Reshaping a helical minibinder against PhoB

The target is the phosphate regulon transcriptional regulatory protein PhoB from Bacteroidota: MYEILLVEDDPSIANLLNLHLRAPDFRVTVCEEAAKAPERLRSMVFDLIILDILLPDGNGIEICRRIRAEKNWTPVLMLSALSDESDKVLALEIGADDYLTKPFGVGELMARVRALLRRRPVVEGQGQGLGEGGAMGVQAGTEGGSASGPATEAGQGPGIIEYRDLMIDRPKRKVTMRGQRLELTPKEFDLLCLLAEHPGKTFSRHELLEIIWGFAFQEYEHTVTSHINRLRIKIEPNLNKPEYILTTWGAGYRFAE

The starting design is a minibinder of 63 residues: NSEEERLILMIAFFIVRRFVKKGKSLEKIEKRVKRFLKSEGLEKDIYDELLELAMDYAKEKMQ

Predicted structure:
């Protein structure tokens, strides 16, 4: 008898799962509210957790993140109406073991459920789950190192970059314009440093997203544009005629040479 | 750690996409994102940056 927790507010989904995941092989406990899922997980031991990503009072992504933060390695199958690849990758990166896109067939549901239950070792207690090789998750990607490289060829000394009225002290994380200190967010500072360390080099939005934010999903590339605009507001004398951070139309951004 | 901050940002973007698709106002989106970010126990500078990024994303998606 496998104990299955289903976190799903749609009664038609719950009824479908109860019809196919039934005695004598399965028992499904339905939790209609995201807020109550933590209590159910503390009060019972489950062999599989099925989470709807989209819940009225929360989301399954946050629930899964909390489960894994508490070192609960019970297999997690995410249910998603979303076909966006970034949402699927996010679910796996936060510690889900598999996903199933709505609408789904019973055969696909049962195959994924049985596969997840088959790979679970028979071990009582938390923290003794599948071990290092059993959980699906996004392994560490490319280390997006901060742009902590040596001083640039145009630089004054190690860690100091000067261009016109702009001064960047990388070790102190200090930026001044005409001798006045500018307040930059950590990402604005890192973005400015990366560009200024490579005068004249065009970085695509994709490259900047990956280097500075550590991920390269196309739907997030606007983040780069927003940061460039905010950075320009802080450092450019005239926003209509940038002198420091230049656009290479169709390709990305560069620091002036 | 920058890997953890990246993951938190991706979750914030997911929340934004969800609320934009449901036609929620920018004010409701901001409230929901703030609730999530506060639950993560972030340093103030990091909290402010991730909130700003999420709200910029929301404004773009609503246009």
């Amino acid at each position: 008898m496998y104990e299955i927790l289903l976190v799903e507010d749609d009664p038609s989904i719950a009824n479908l799962l109860n019809l196919h995941l039934r005695a004598p092989d399965f028992r499904v406990t339905v939790c209609e509210e995201a807020a109550k899922a933590p209590e159910r997980l503390r009060s019972m031991v489950f062999d599989l957790i099925i989470l709807d990503i989209l819940l009225p009072d929360g989301n399954g992504i946050e629930i899964c993140r909390r489960i894994r933060a508490e070192k609960n390695w019970t297999p997690v199958l995410m249910l998603s109406a979303l076909s966006d690849e970034s949402d699927k990758v996010l679910a796996l990166e936060i510690g889900a073991d598999d996903y199933l896109t709505k609408p789904f067939g019973v055969g696909e549901l049962m195959a994924r459920v049985r596969a997840l239950l088959r790979r679970r070792p028979v071990v009582e207690g938390q923290g003794q789950g599948l071990g290092e090789g059993g959980a699906m998750g996004v392994q560490a990607g490319t280390e997006g190192g901060s742009a902590s490289g040596p001083a640039t060829e145009a630089g004054q000394g190690p860690g100091i970059i000067e261009y016109r009225d702009l001064m960047i002290d990388r070790p102190k994380r200090k930026v001044t314009m005409r001798g006045q200190r500018l307040e930059l967010t950590p990402k604005e500072f890192d973005l400015l440093c990366l560009l200024a360390e490579h005068p004249g080099k065009t970085f695509s939005r994709h490259e900047l997203l990956e280097i500075i934010w550590g991920f390269a999903f196309q739907e997030y590339e606007h983040t780069v544009t927003s940061h460039i605009n905010r950075l320009r507001i802080k450092i450019e004398p005239n926003l209509n005629k940038p002198e420091y951070i230049l656009t290479t139309w169709g390709a990305g951004y560069r620091f002036a040479e | 750690n920058s890997e953890e901050e990246r993951l938190i940002l991706m979750i914030a973007f997911f929340i934004v996409r969800r609320f934009v698709k449901k036609g929620k106002s920018l004010e409701k989106i901001e409230k929901r994102v703030k609730r999530f970010l506060k639950s993560e126990g972030l340093e103030k500078d990091i909290y402010d940056e991730l909130l700003e990024l999420a709200m910029d994303y929301a404004k773009e998606k609503m246009q």

The site combines a hydrophobic patch (I53, I61, L90, I94), an aromatic loop (F215, F217, Y220) and a polar helix face (H222, T223, H227, R230), with E62, R65, D87 and E93 adding charge. The binder's first helix lies across the patch and the loop, its second meets E62 and R65, and its third follows the polar face.

All structures and outcomes here are computed, so every statement about binding is a prediction with no measurement behind it. Each trial alters the working design, meaning the best one so far. Substituted residues belong to the binder, and the partners they touch belong to the target.

Trial 1. R6I replaces a first-helix arginine that forms a salt bridge with E93, hydrogen-bonds to the G214 backbone and rests against G214 and F215. The predicted verdict is an impaired binder. The variant has no reliable pose, but isoleucine can make neither polar interaction, which probably explains the cost.

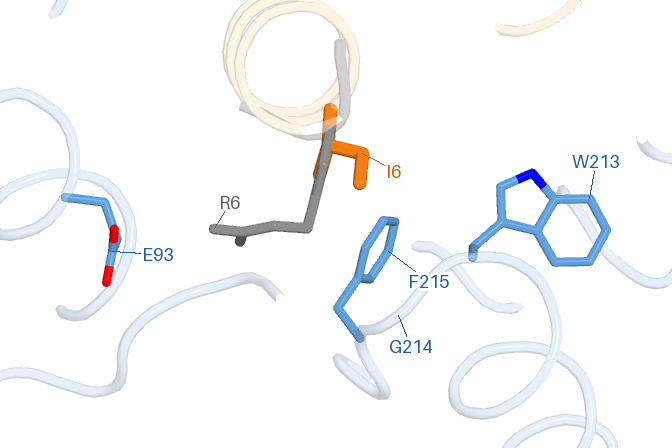
R6I near E93, W213, G214 and F215, with the old side chain in gray, the new one in orange and target residues in blue. Here and below, any dashes link polar atoms that lie close in one sampled model; only those that persist from model to model count as bonds in the text.

Trial 2. L9Y changes a first-helix leucine that leans on F215. Compared with the working design, it is predicted to reduce affinity. Its placement is uncertain, though a larger ring with a polar tip may fit poorly where leucine sat.

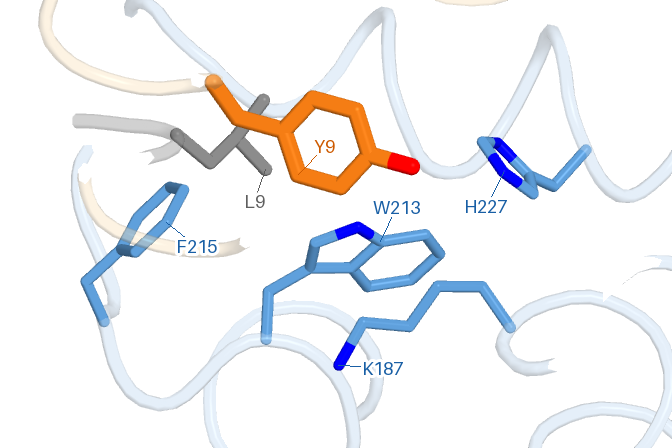
L9Y with the target's K187, W213, F215 and H227.

Trial 3. E4Q alters the glutamate near the start of the first helix that pairs with R65. The variant gives a predicted loss of affinity, and no dependable pose. Glutamine is about the same size as glutamate, so the missing negative charge is the likely cause.

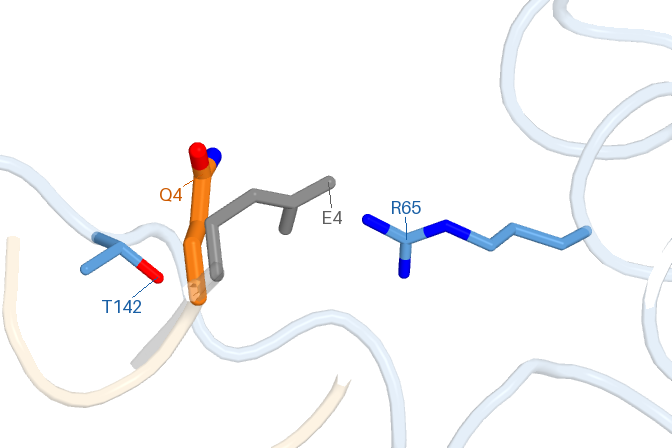
E4Q with the target's R65 and T142.

Trial 4. F14K swaps a phenylalanine in the middle of the first helix, which touches I53, N59, I61, D87 and L90. For binding, the substitution is predicted to be strongly detrimental. The model cannot place the variant with confidence. Lysine could in principle pair with D87, but it presumably cannot replace a broad ring against the hydrophobic patch.

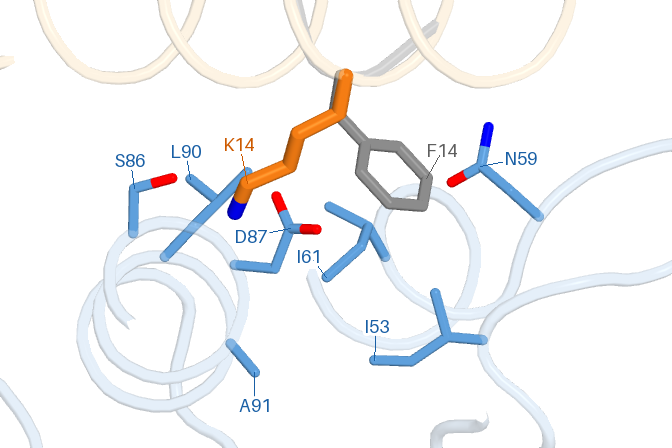
F14K laid onto the earlier design's pose, with the target's I53, N59, I61, D87 and L90.

Trial 5. R6K puts another positive residue in place of the arginine that engages E93, G214 and F215. The modelled result is a weaker binder, with no clear pose. Charge alone seems insufficient here, perhaps because arginine's flat guanidinium group offers more hydrogen bonds and more surface than lysine's amine.

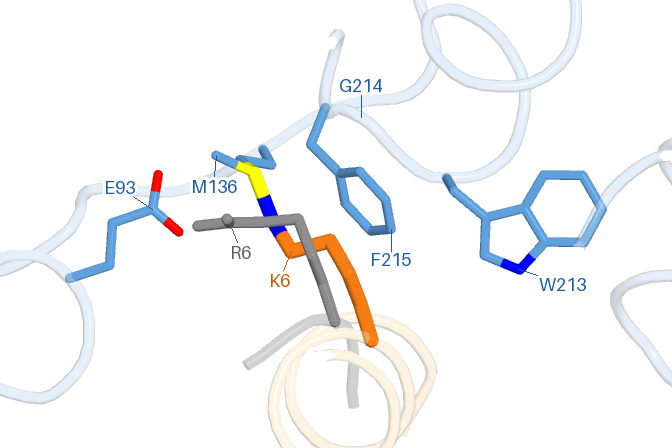
R6K with the target's E93, W213, G214 and F215.

Trial 6. F14L puts an aliphatic side chain where the ring meets I53, I61, L90 and their polar neighbours. It is expected to reduce affinity sharply relative to the working design. Its contacts remain unresolved, but the result suggests that this position needs phenylalanine's size or shape as well as its hydrophobicity.

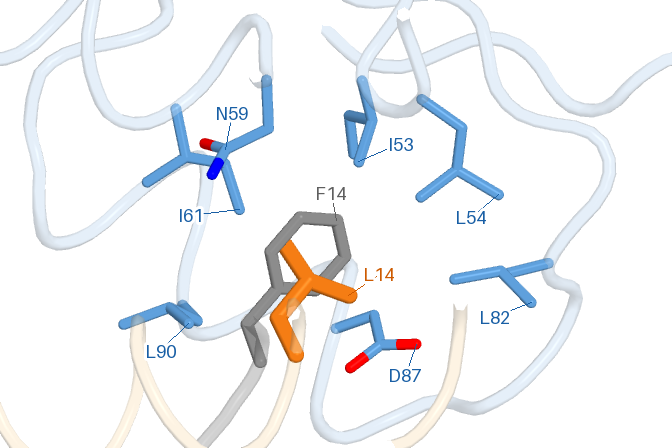
F14L with the target's I53, L54, N59, I61, L82, D87 and L90.

Trial 7. E4R reverses the charge of the glutamate paired with R65. This brings a large drop in predicted affinity, and no trustworthy pose. The series fits simple electrostatics: removing the charge hurts, and setting a positive charge opposite R65 hurts more.

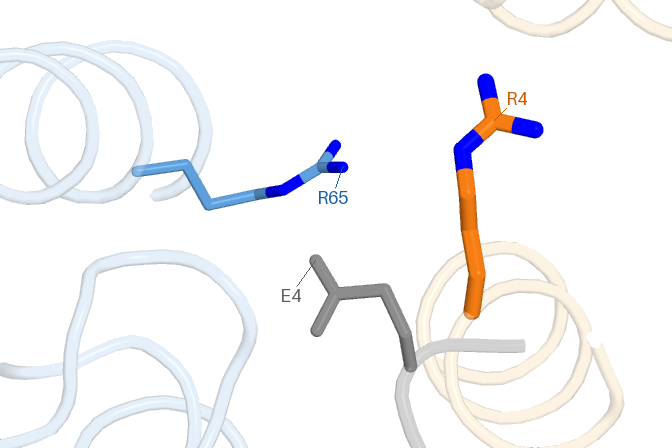
E4R with the target's R65.

Trial 8. F14I tries a beta-branched side chain in place of the ring that contacts I53, N59, I61, D87 and L90. The prediction is that it is highly detrimental to binding, and the pose is again unsettled. Like leucine, isoleucine probably covers too little of the patch.

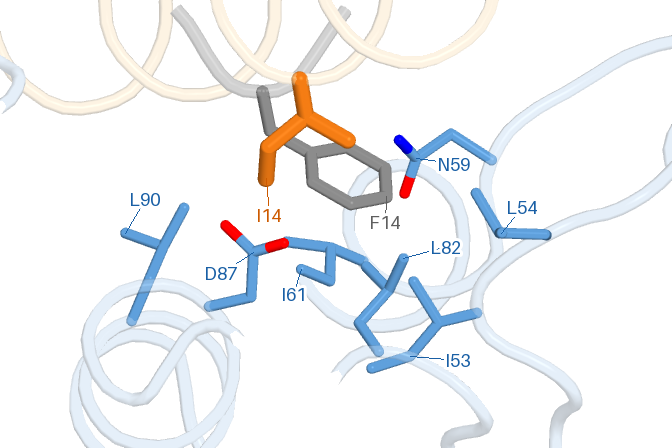
F14I with the target's I53, L54, N59, I61, L82, D87 and L90.

Trial 9. R32Y replaces the second-helix arginine that forms a salt bridge with E62. The computed verdict is a poorer binder. There is no firm pose to inspect, but neutral tyrosine cannot supply the charge pairing, which is a plausible reason.

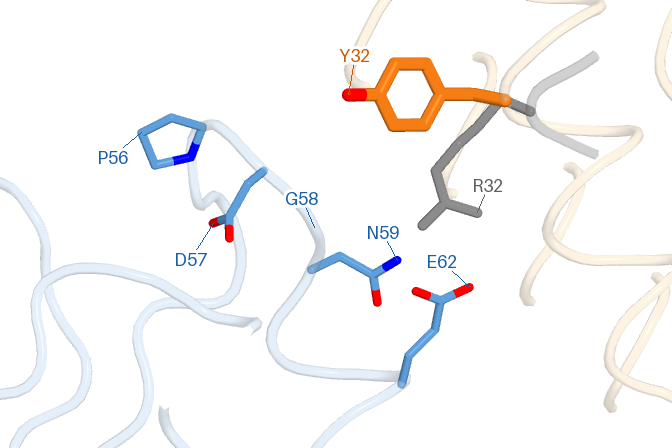
R32Y with the target's P56, D57, G58, N59 and E62.

Trial 10. L53D changes a third-helix leucine that sits against T223 and H227. Compared with the working design, it is predicted to enhance affinity. The aspartate forms a salt bridge with R230, and the binder's E49 gains a hydrogen bond to T185. A carboxylate likely suits this polar, positively charged surface better than leucine does. L53D is carried forward.

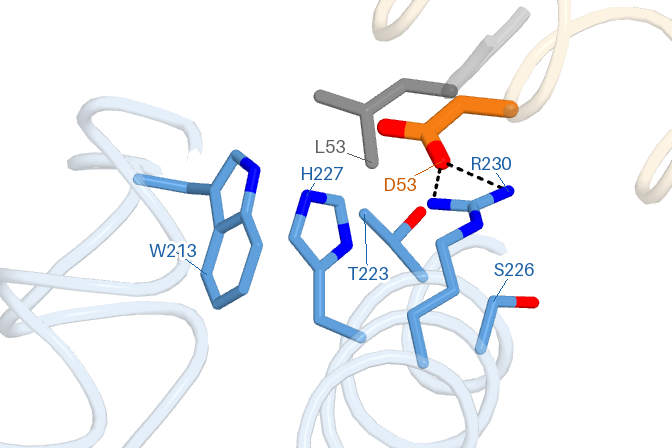
L53D with the target's W213, T223, S226, H227 and R230.

Trial 11. I11Y alters a first-helix isoleucine nestled among I61, L90 and I94. The variant shows a large predicted loss of affinity and cannot be positioned reliably. Tyrosine may be too bulky for this spot, and its hydroxyl would find little to bond with among those three side chains.

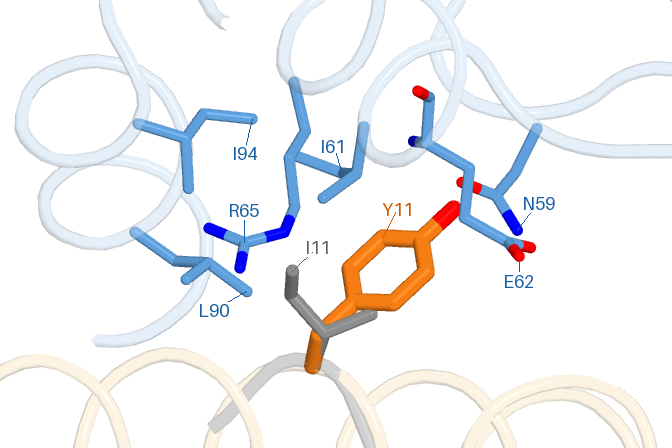
I11Y laid onto the earlier design's pose, with the target's N59, I61, E62, R65, L90 and I94.

Trial 12. R6K is now made in the design carrying L53D, where the arginine pairs with E93 and touches W213, G214 and F215. For binding, it is predicted to be detrimental. Lysine keeps the E93 salt bridge and the F215 contact but loses W213 and G214. This supports the idea that arginine contributes through its fit against the loop as well as its charge.

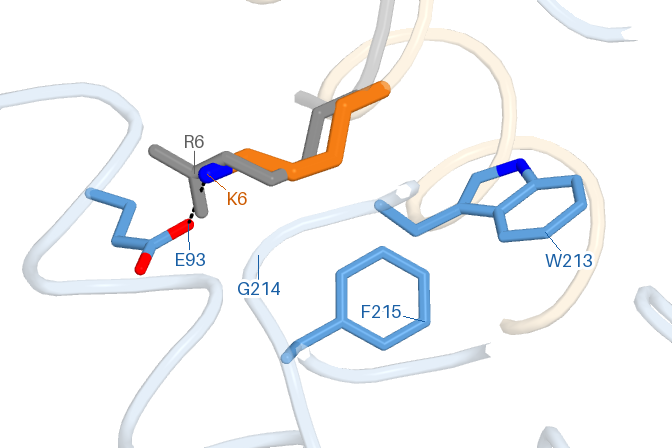
R6K with the target's E93, W213, G214 and F215.

Trial 13. R18Q replaces an arginine late in the first helix that rests on L54. The predicted verdict is an improved binder. Glutamine touches the same residue. Elsewhere, the binder's M10 loses contact with F217 and its E3 comes close to the like-charged E93, so the contacts do not explain the gain. R18Q joins the working design.

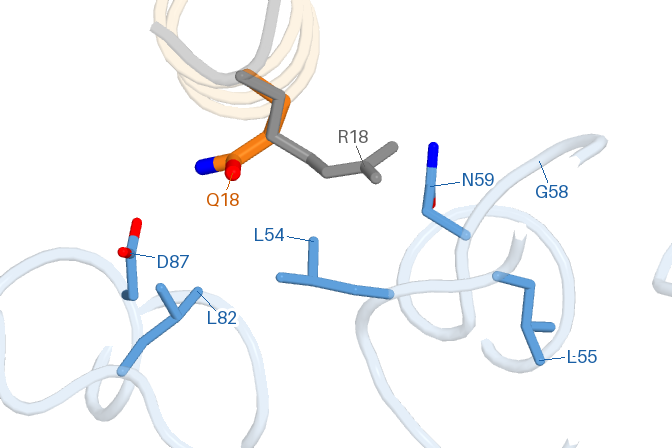
R18Q with the target's L54, L55, G58, N59, L82 and D87.

Trial 14. F14M offers a long, flexible side chain in place of the ring on I53, N59, I61, D87 and L90. Against the working design, it is predicted to reduce affinity greatly. Methionine reaches I53, I61, L82 and L90 but misses N59 and D87. The binder's E4 loses its salt bridge with R65, its E40 stops packing on R65, and its I11 leaves I94. Since every replacement at position 14 fares badly, the rigid ring probably helps seat the surrounding interface too.

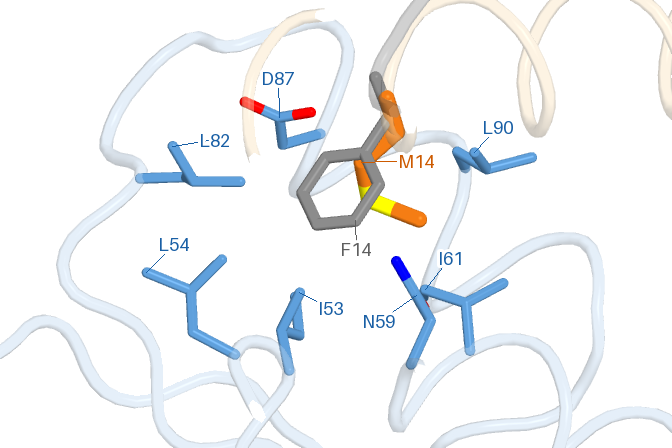
F14M with the target's I53, L54, N59, I61, L82, D87 and L90.

Trial 15. M10L, E52M, Y57L and E60F arrive together. In the first helix, M10 touches L90, F215 and Y220. In the third, E52 packs and pairs with R230, Y57 rests on Y220, and E60 packs against and hydrogen-bonds to H222. The combination yields a predicted gain in affinity. L10 keeps methionine's partners and adds F217. M52, L57 and F60 still pack on R230, Y220 and H222 respectively, without the salt bridge or hydrogen bond. The binder's R17 gains a salt bridge with D84 and packing on Y220, while its E49 picks up P186 and loses a hydrogen bond to H227. Its E3 no longer sits near E93. Better nonpolar packing may outweigh the lost polar bonds, but no single substitution can be credited. All four are kept.

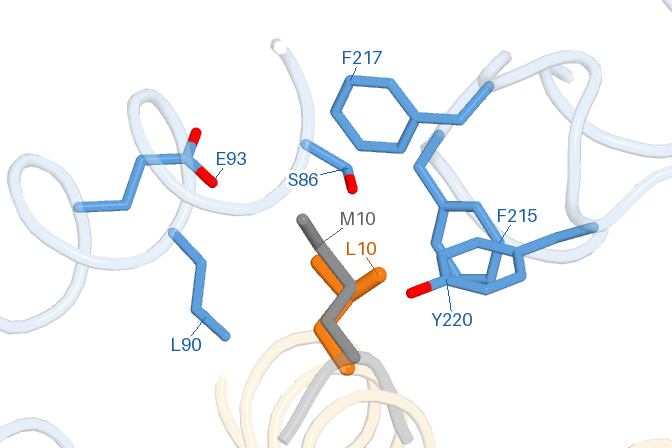
M10L with the target's S86, L90, E93, F215, F217 and Y220.

Trial 16. S25T changes a loop serine that has no lasting contact with the target. For binding, it is predicted to be about neutral. Threonine also stays clear of the target, which fits the result, although the binder's D53 loses a hydrogen bond to W213. The working design keeps its serine.

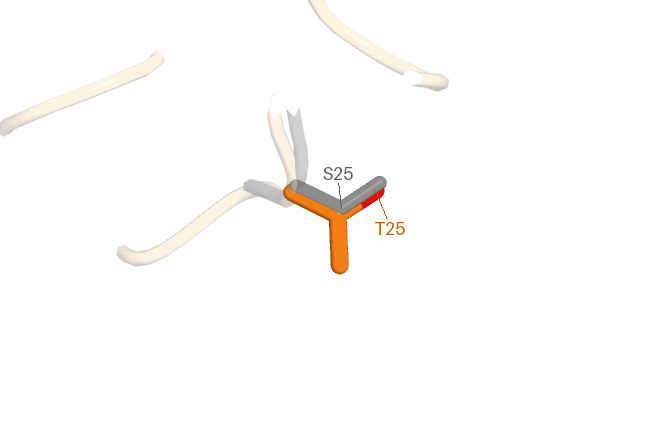
S25T, with no target residue close enough to be drawn.

The best design overall comes from trial 15 and carries M10L, R18Q, E52M, L53D, Y57L and E60F. It is predicted to bind far better than the starting design, and its interface is modelled with confidence. Its sequence is: NSEEERLILLIAFFIVRQFVKKGKSLEKIEKRVKRFLKSEGLEKDIYDELLMDAMDLAKFKMQ

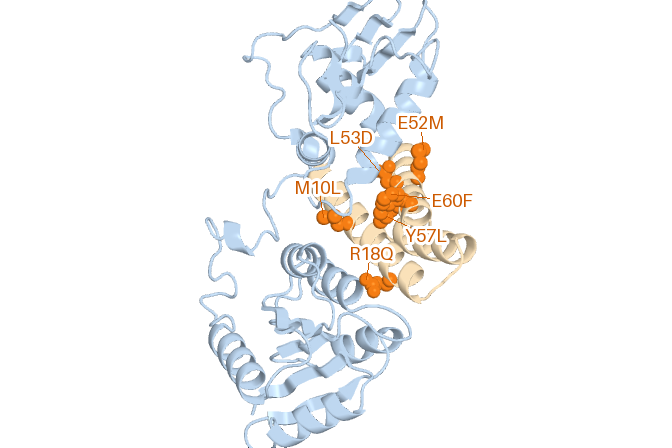
The final complex, with the target in pale blue, the binder in pale orange and the side chains that differ from the start as orange spheres.

For this target, the predictions favor a first helix with a closely fitted hydrophobic face. The binder needs the phenylalanine ring at position 14 against the target's I53 and I61, and compact aliphatic side chains at 11, among I61, L90 and I94, and at 9, beside F215. Around that face, they favor matched charges: the binder's E4 opposite the target's R65, its R32 opposite E62, and its R6 between E93 and the aromatic loop. The binder's R17 also pairs with the target's D84, D87 and E219, though it is never varied, and glutamine is preferred to arginine at 18.

On the third helix, the predictions favor aspartate at binder position 53, which ends up hydrogen-bonded to the target's W213 and H227 while the binder's D56 pairs with R230. Nonpolar residues at 52, 57 and 60, together with leucine at 10, are supported only as a group. The changes to avoid are lysine or an aliphatic residue at 14, tyrosine at 9, 11 or 32, a neutral or positive residue at 4, and replacing R6, even with lysine.